Round by round: redesigning a nanobody against a DUF3572 domain-containing protein

The target is a DUF3572 domain-containing protein from unclassified Alphaproteobacteria, and the binder is a nanobody. Each chain is numbered sequentially from its first residue.

Target sequence: MILKNPIIPSDTAETIALRALAYVVGRDTALKQLIAQTGVAPSSLHERASDPALLAGVLDFLFSNETFLVDFCEIEGFSPDNLDHVRQALSGAPTDW

Starting nanobody: QVQLVESGGGLVQAGGSLRLSCTASGRNLGLYDVAWFRQAPGKERDRVSAIGSTKGGTWYHDSVKGRFTISRDNAKNTVYLQMNSLKPEDTAVYYCAARSLLGPSSSDDTAYWGQGTQVTVSS

Predicted starting complex, target first:
């Protein structure tokens, strides 16, 4: 895990985002808020765990929920700025719409 | 589950400006990709501009680059389209649509659409 390097390969970014997904699904309060704010079906979290769009959405949820963001960053040894670089490596502007 | 309401349309002279608003209820729009589409009579609906969820970027159709600016205000749960230097060919019904990256699928059937707001640009 590269904490001081702002350039992150996409497969490394997907691995870090998977840890964010695991963090959220492992905490009832975070999972309930994710579902409430996004409408995600819990089965989709399992089935789409390798989907970069889903992983980007999980990171965006953390950025919108500071308590969870700070807690996740402390657990993983990240700064929020480093996690922002992870998010940018996953997807850019919406293009498939 | 997400209700989108567009506002800000109207009649304006060529060269004028309008700001469209797309306000959501029910869900946090900051976790959605939002796009503006427009449809002129007898034409197909075209994507005009898009803004990603909170950390995503923006996109503009070439015909509106430099004239239109998309932005969001998450405190108001609203996405804006600032339209400057309007031309008669910008005349259309403008729709906002929102899609969560986390929805049950990434298909168009998970998108929420507003009912549209008319923009008319007279010469």
């Amino acid at each position: 895990m590269i904490l001081k390097n702002p350039i992150i390969p996409s497969d490394t970014a997907e691995t870090i985002a998977l840890r964010a997904l695991a963090y959220v699904v492992g905490r009832d309060t975070a999972l309930k808020q994710l579902i409430a704010q996004t409408g995600v079906a819990p089965s989709s979290l399992h089935e789409r765990a390798s989907d970069p769009a889903l992983l980007a959405g999980v990171l965006d949820f953390l950025f919108s929920n500071e308590t969870f963001l700070v807690d996740f960053c402390e657990i993983e040894g990240f700064s929020p700025d480093n996690l922002d670089h992870v998010r940018q490596a996953l997807s850019g502007a919406p293009t498939d719409w | 589950q997400v209700q989108l309401v567009e506002s800000g349309g109207g009649l304006v002279q060529a060269g004028g400006s309008l700001r469209l608003s797309c306000t959501a209820s029910g869900r946090n729009l900051g976790l959605y990709d939002v796009a503006w589409f427009r449809q002129a009579p007898g034409k197909e609906r075209d994507r005009v501009s898009a803004i990603g969820s909170t950390k995503g970027g923006t996109w503009y159709h070439d015909s509106v680059k430099g004239r239109f600016t998309i932005s969001r205000d998450n405190a108001k749960n609203t996405v804006y389209l600032q339209m400057n230097s309007l031309k008669p060919e910008d005349t259309a019904v403008y729709y906002c649509a929102a899609r969560s990256l986390l929805g049950p699928s990434s298909s168009d059937d998970t998108a929420y659409w507003g009912q549209g707001t008319q923009v008319t640009v007279s010469s």

Everything below, complexes and outcomes alike, is computed from models; nothing has been measured in the laboratory.

Round 1 tries L31Y + A98I, one change in CDR1 and one in CDR3. The result is a large predicted loss, so the starting design stays the running best. Before the change, the binder's Leu31 rests against the target's Gln37, Thr38, Asp60 and Phe61, while its Ala98 only grazes Trp97. With both changes made, the model no longer settles on a reliable placement, so no new contacts can be read. Both new side chains are larger than the old ones, and crowding is a possible reason, but the pair cannot be separated here.

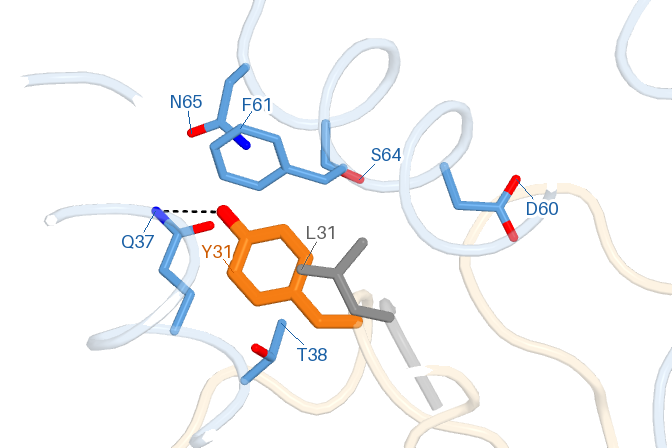
L31Y in close-up, with the old Leu in gray, the new Tyr in orange, and the target's Gln37, Thr38, Asp60 and Phe61 in blue. Here and below, any dashes link polar atoms that lie close in one sampled model; a bond that most other predictions lack is treated as absent in the text.

Round 2 takes the starting design again and makes K55G + L102F, in CDR2 and CDR3. There is no predicted change, and neither is kept. Lys55 had a salt bridge with the target's Asp84 and touched Phe63 and Arg87; Gly55 has only a backbone hydrogen bond to Asp60. Phe102 keeps Leu102's contacts with Leu34, Thr38, Val40, Leu54 and Gly57, adds Leu45 and Val58, and gains a backbone hydrogen bond to Arg48. Perhaps the better-filled greasy patch offsets the lost charge pair, though only separate tests could show that.

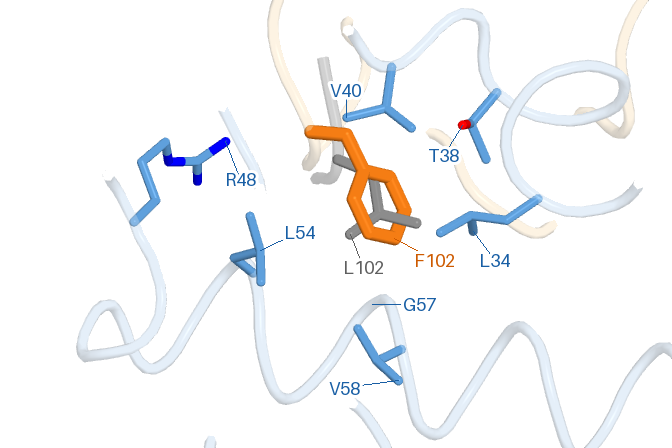
L102F in close-up, with the target's Leu34, Thr38, Val40, Arg48, Leu54, Gly57 and Val58.

In round 3 the change is L101M, in CDR3. It brings no predicted change, and the starting design carries on. Leu101 makes a backbone hydrogen bond to the target's Arg48 and lies against Ala53 and Gly57. Met101 keeps the hydrogen bond and Ala53 but loses Gly57, and Leu31 elsewhere lets go of Gln37. One flexible hydrophobic side chain replaces another of similar size, which may be why so little happens.

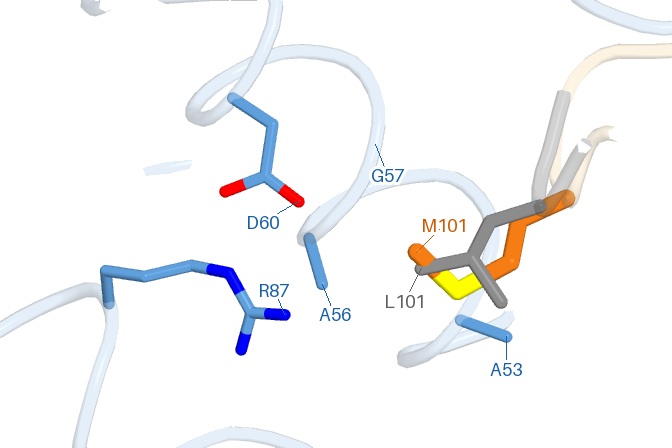
L101M in close-up, with the target's Ala53, Ala56, Gly57, Asp60 and Arg87.

Round 4 combines T54Y + L101H, in CDR2 and CDR3. This is a predicted gain, and the pair becomes the running best. Thr54 had little more than a brush with the target's Ser64, whereas Tyr54 reaches Asp60, Phe63 and Arg87. His101 keeps the backbone hydrogen bond to Arg48 and the contact with Ala53, but not the one with Gly57. A few contacts disappear elsewhere: Leu31 with Gln37, Lys55 with Phe63, and Ala111 with Trp97. The larger aromatic surface of Tyr54 may help, but this round cannot divide the credit.

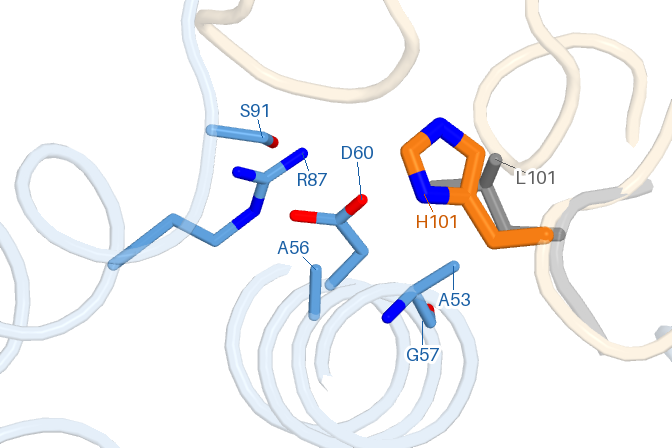
L101H in close-up, with the target's Ala53, Ala56, Gly57, Asp60, Arg87 and Ser91.

Round 5 builds on that design with L31I + A97L, in CDR1 and CDR3. It is a predicted loss, and both changes are dropped. Ile31 still meets the target's Thr38 but trades Asp60 for Gln37. Leu97 leans on Trp97, as Ala97 did. What vanishes is a backbone hydrogen bond from the binder's Gly103 to Arg48. That missing bond may contribute to the loss, although the contacts do not say which change disturbs it.

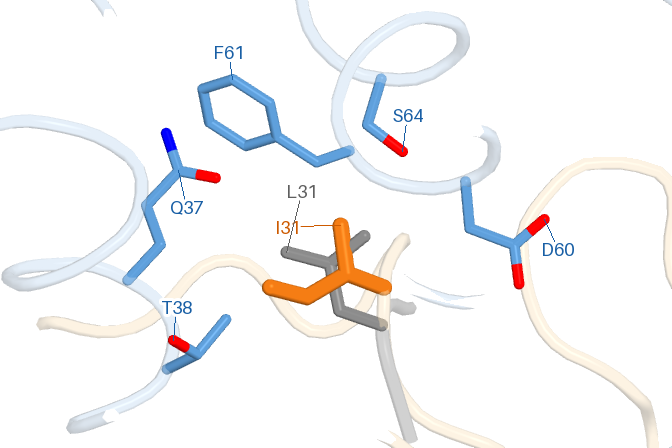
L31I in close-up, with the target's Gln37, Thr38, Asp60, Phe61 and Ser64.

Next, round 6 pairs N28T + G57Y, in CDR1 and CDR2. The outcome is a predicted loss, and the running best stands. Oddly, both positions gain contacts. Thr28 forms a backbone-to-backbone hydrogen bond with the target's Gln37 and rests against it, where Asn28 had only light contact with Gln37 and Ser64. Tyr57 settles on Pro94, which Gly57 had merely grazed. Meanwhile Tyr54 moves from Asp60 and Phe63 towards Gln88. These contacts do not clearly explain the loss.

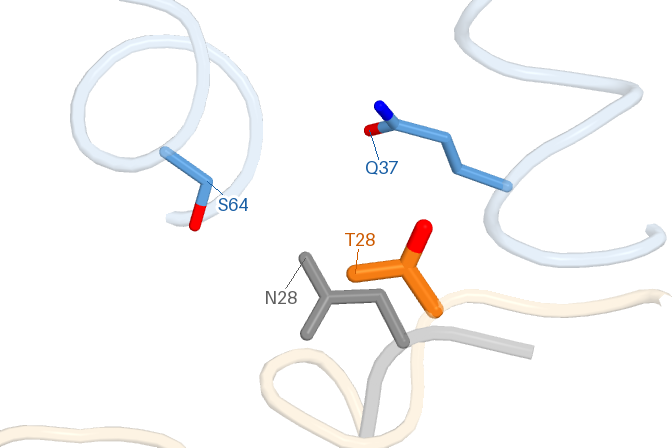
N28T in close-up, with the target's Gln37 and Ser64.

Round 7 makes a single change, D33M, in CDR1. It is a predicted loss, so Asp33 stays. The acidic side chain has only slight contact with the target's Pro94 and Trp97, and Met33 makes a fuller contact with Trp97. Yet the backbone hydrogen bond from Gly103 to Arg48 disappears. A plausible reading is that losing this polar bond costs more than the added hydrophobic contact returns.

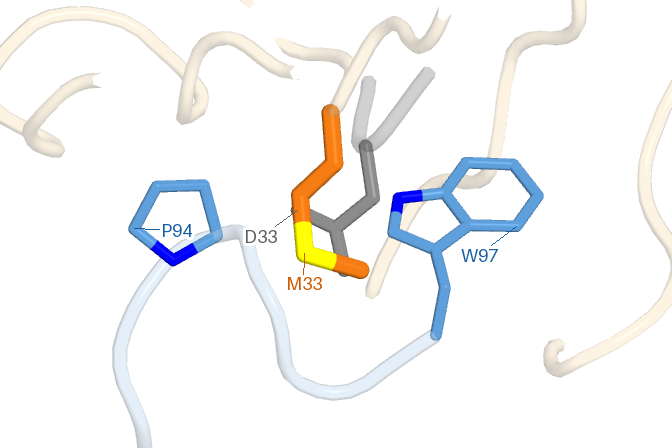
D33M in close-up, with the target's Pro94 and Trp97.

Round 8 turns to CDR2 with A50S. There is no predicted change, and Ala50 remains. The old side chain touches the target's Pro94 lightly; Ser50 touches Trp97 just as lightly. The side chain of Arg99 gains a hydrogen bond to the backbone of Asp96, but the ranking does not move. Swapping one very small side chain for another at a thin contact probably leaves little to gain or lose.

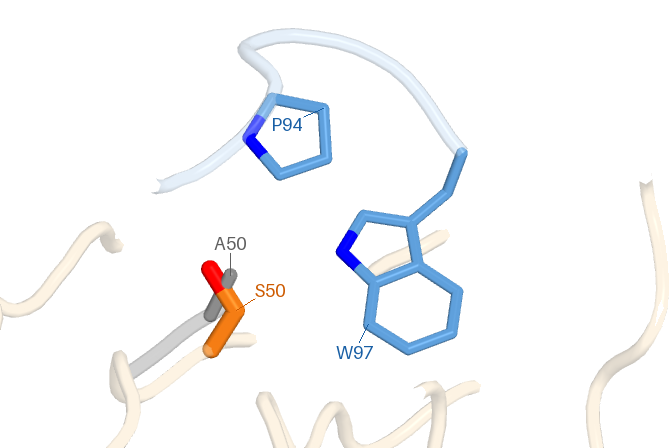
A50S in close-up, with the target's Pro94 and Trp97.

Round 9 undoes half of round 4 with H101L, while Tyr54 stays in place. There is no predicted change, and the running best keeps His101. Leu101 preserves the backbone hydrogen bond to the target's Arg48 and the contact with Ala53, and adds Ala56 and Gly57. Since the backbone bond survives with Leu, Met or His, it may matter more here than the side chain. The result also suggests that His101 was not the main source of the earlier gain.

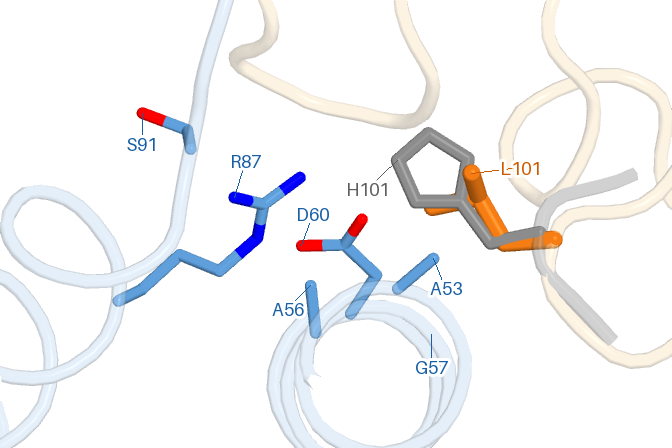
H101L in close-up, with the target's Ala53, Ala56, Gly57, Asp60, Arg87 and Ser91.

Round 10 returns to CDR2 with G57L on its own. It produces no predicted change and is not carried forward. Leu57 rests on the target's Pro94, much as Tyr57 did, and Tyr54 again swaps Asp60 and Phe63 for Gln88. Seeing the same shift without a loss suggests that the shift alone does not account for round 6. The new hydrophobic contact may simply balance those that Tyr54 gives up.

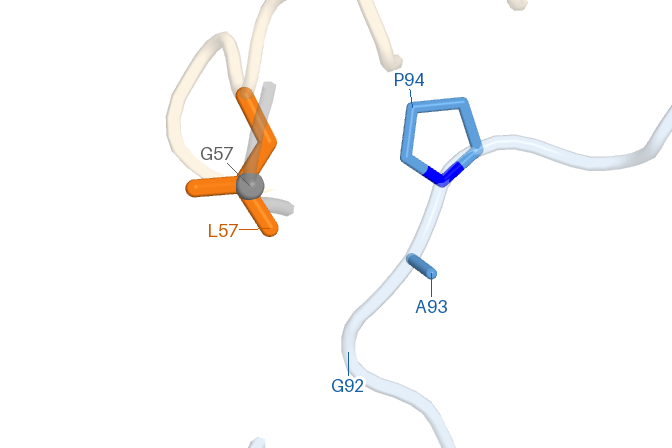
G57L in close-up, with the target's Gly92, Ala93 and Pro94.

Round 11 makes A98S, in CDR3. Again there is no predicted change, and Ala98 stays. Both the old and the new side chain make only marginal contact with the target's Trp97. The likely reason is that Ser is nearly as small as Ala, so its added polarity has little to act on at the edge of this contact.

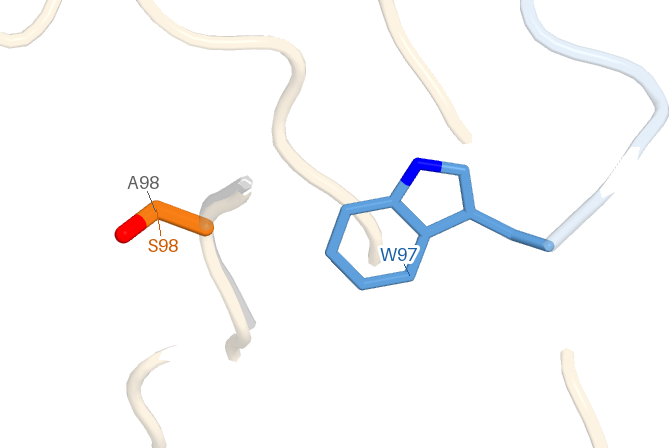
A98S in close-up, with the target's Trp97.

In round 12, L31F + L102I alters CDR1 and CDR3 together. It is a predicted loss, and both Leu residues return. Phe31 looks well placed, touching the target's Gln37, Thr38, Asp60 and Phe61. Ile102, however, loses Leu34 and Leu54, gains only Val58, and no longer has the backbone hydrogen bond to Arg48. Gly103 loses its own bond to Arg48 as well, while Ala50 picks up Pro94. The loss of hydrophobic contact around position 102 is a reasonable suspect, though the pair leaves it unproven.

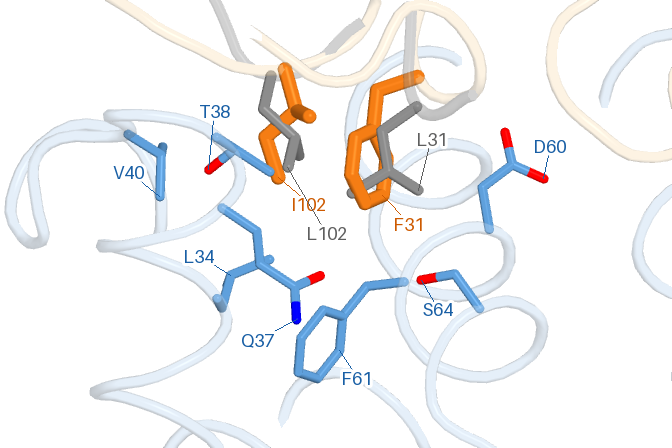
L31F and L102I in close-up, with the target's Leu34, Gln37, Thr38, Val40, Asp60, Phe61 and Ser64.

Round 13 tests R27K + Y54R, in CDR1 and CDR2. The pair gives a predicted loss, and the running best is unchanged. Lys27 makes a side-chain hydrogen bond to the backbone of the target's Ala36 and touches Ala36, Gln37 and Thr38, more than Arg27 was doing. Arg54 keeps Asp60 and Phe63 and forms a salt bridge with Asp84, but gives up Arg87. One possible cost is that Arg54 brings positive charge towards a region that already holds the target's own Arg87.

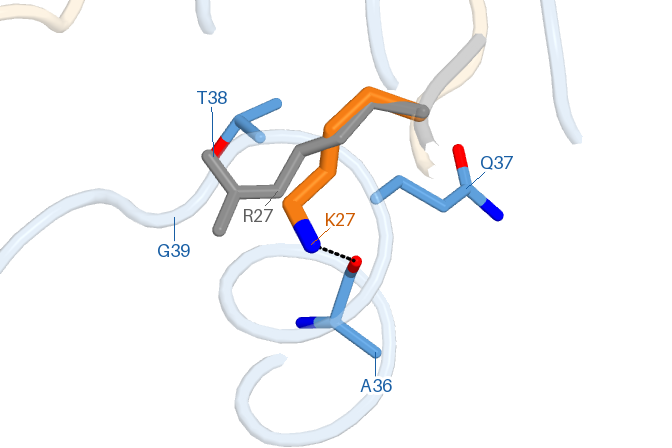
R27K in close-up, with the target's Ala36, Gln37, Thr38 and Gly39.

Round 14 tries R27I + S53Y, again spanning CDR1 and CDR2. It too is a predicted loss and is set aside. Ile27 has only faint contact with the target's Ala36, Gln37, Thr38 and Gly39. Tyr53 keeps Ser53's hydrogen bond to Asp60 and leans on Asp60 and Pro94, while Tyr32 gains Thr38. Against that, Tyr54 loses Asp60 and Phe63, and Gly103 loses its bond to Arg48. The much larger side chain at position 53 may be displacing its neighbor, but the two changes were not tested apart.

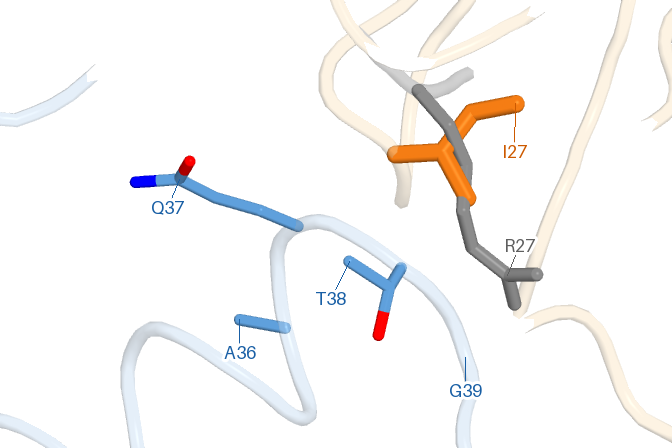
R27I in close-up, with the target's Ala36, Gln37, Thr38 and Gly39.

Round 15 is a single change in CDR1, Y32R. It gives a predicted loss, and Tyr32 is retained. The side chain of Tyr32 makes a hydrogen bond to the backbone of the target's Thr38. Arg32 has no such bond and only skims Gln37 and Thr38. Here the contacts and the outcome agree: losing a specific polar contact, with nothing firm in its place, is the likely reason.

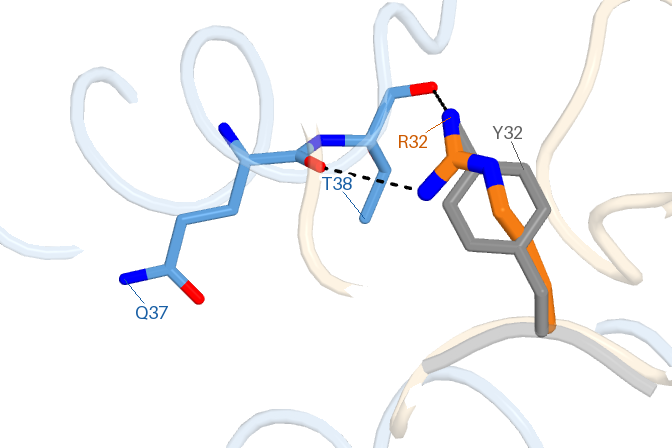
Y32R in close-up, with the target's Gln37 and Thr38.

Round 16 brings back L102F, this time alone and alongside Tyr54 and His101. It is a predicted gain, and Phe102 joins the running best. The ring keeps Leu102's contacts with the target's Leu34, Thr38, Val40, Leu54 and Gly57, and extends to Leu45 and Val58. The backbone hydrogen bond from position 102 to Arg48 is lost, while His101 regains Gly57. The larger hydrophobic side chain probably fills this greasy patch better. In round 2 the same change came with the loss of Lys55, which may have masked its benefit.

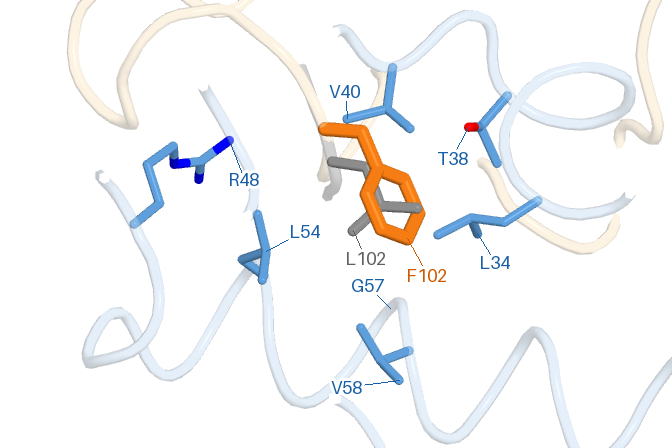
L102F in close-up in the later design, with the target's Leu34, Thr38, Val40, Arg48, Leu54, Gly57 and Val58.

Round 17 replaces that same residue with F102R. The consequence is a large predicted loss, and Phe102 stays. The model finds no dependable placement for the variant, so its contacts cannot be compared. The chemistry offers a simple inference: a charged side chain is poorly suited to a patch lined by the target's Leu34, Val40, Leu45, Leu54 and Val58.

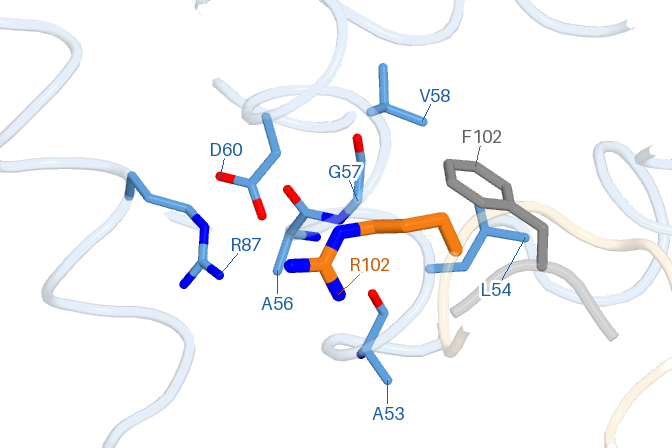
F102R laid onto the earlier design's pose, with the target's Ala53, Leu54, Ala56, Gly57, Val58, Asp60 and Arg87.

Round 18 keeps Arg at position 102 and adds a second CDR3 change: R99N + F102R. This is another large predicted loss, and neither is kept. Arg99 normally forms a salt bridge with the target's Asp96 and lies against Trp97; Asn99 carries no charge to replace that bridge. But the model again lacks a trustworthy placement, and F102R alone already fared this badly, so the round says little about Asn99 itself.

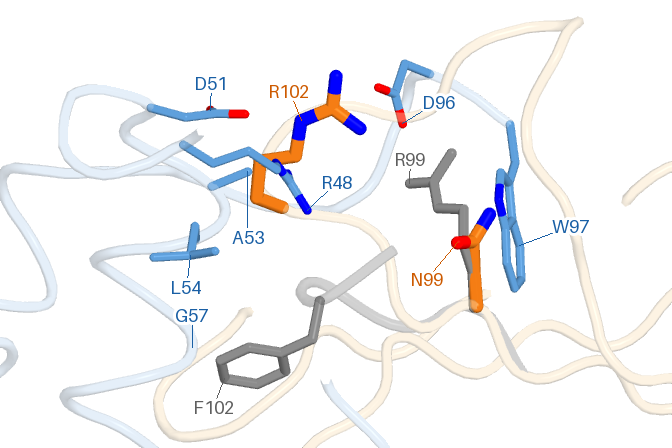
R99N and F102R laid onto the earlier design's pose, with the target's Arg48, Asp51, Ala53, Leu54, Gly57, Asp96 and Trp97.

Round 19 makes Y54G + A111I, in CDR2 and CDR3. It is a predicted gain, and the pair is carried forward. Tyr54 had touched the target's Asp60, Phe63 and Ser64, with a side-chain hydrogen bond to the backbone of Phe63; Gly54 merely grazes Asp60. Ile111 now lies firmly against Trp97, which Ala111 scarcely reached. Arg27 gains Gly39, while Phe37 loses Trp97 and His101 loses Ala53 and Gly57. The larger hydrophobic side chain at 111 may be what helps, but the benefit cannot be assigned to either change alone.

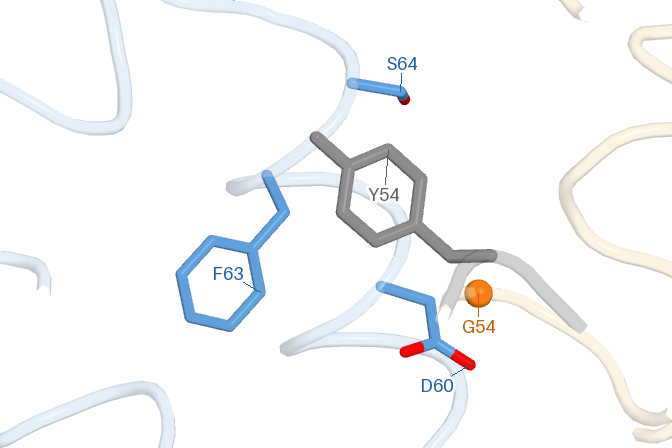
Y54G in close-up, with the target's Asp60, Phe63 and Ser64.

The overall best is the design from round 19, with a large predicted gain over the starting nanobody. It differs by T54G, L101H, L102F and A111I, and its modeled interface is held with moderate confidence.

Final nanobody: QVQLVESGGGLVQAGGSLRLSCTASGRNLGLYDVAWFRQAPGKERDRVSAIGSGKGGTWYHDSVKGRFTISRDNAKNTVYLQMNSLKPEDTAVYYCAARSHFGPSSSDDTIYWGQGTQVTVSS

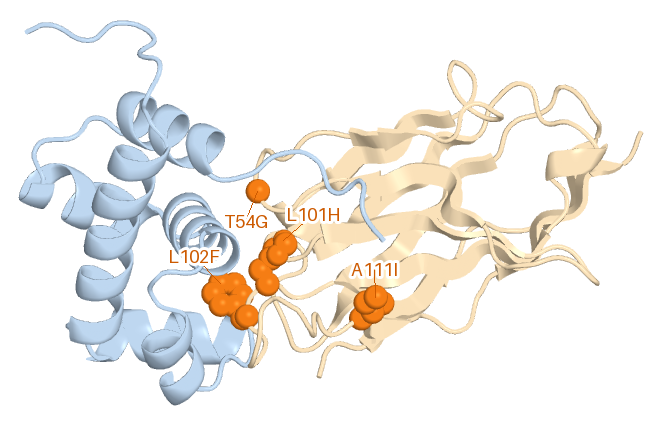
The whole final complex, with the target in pale blue, the binder in pale orange, and the side chains that differ from the start as orange spheres.

What does this target want from a binder? The predictions most clearly favor a large hydrophobic side chain at binder position 102, facing the target's Leu34, Val40, Leu54 and Val58. Phe does better than Leu when tested alone, and Arg does far worse. Ile came out behind only in company with L31F, so the case against it is weaker.

Next to that patch, the target's Arg48 takes backbone hydrogen bonds from binder positions 101 and 103. Position 101 tolerates Leu, Met or His. In every round where the bond from Gly103 is seen to vanish, the design is predicted to lose, which makes it worth protecting, even if it is not proven to be the cause.

In CDR1, the predictions favor keeping Tyr32 for its polar contact with Thr38, and Asp33 despite its modest contacts. Leu31 also looks worth keeping: Tyr, Ile and Phe all accompanied losses, but always with a second change. Arg27 carries the same caveat.

The target's tail, especially Trp97, offers a broad aromatic surface. Ile111 makes good use of it in the best design, though its gain arrived together with Gly54. Small residues suffice at positions 50 and 98. Arg99 and Lys55 pair with the acidic Asp96 and Asp84, and keeping those charges is sensible, though neither was cleanly tested.

Position 54 is the open question, since both Tyr and Gly arrived with gains in different pairs. Above all, the predictions advise against placing charge in the greasy patch, and against assuming that more contacts mean a better design: several changes here added contacts and still lost.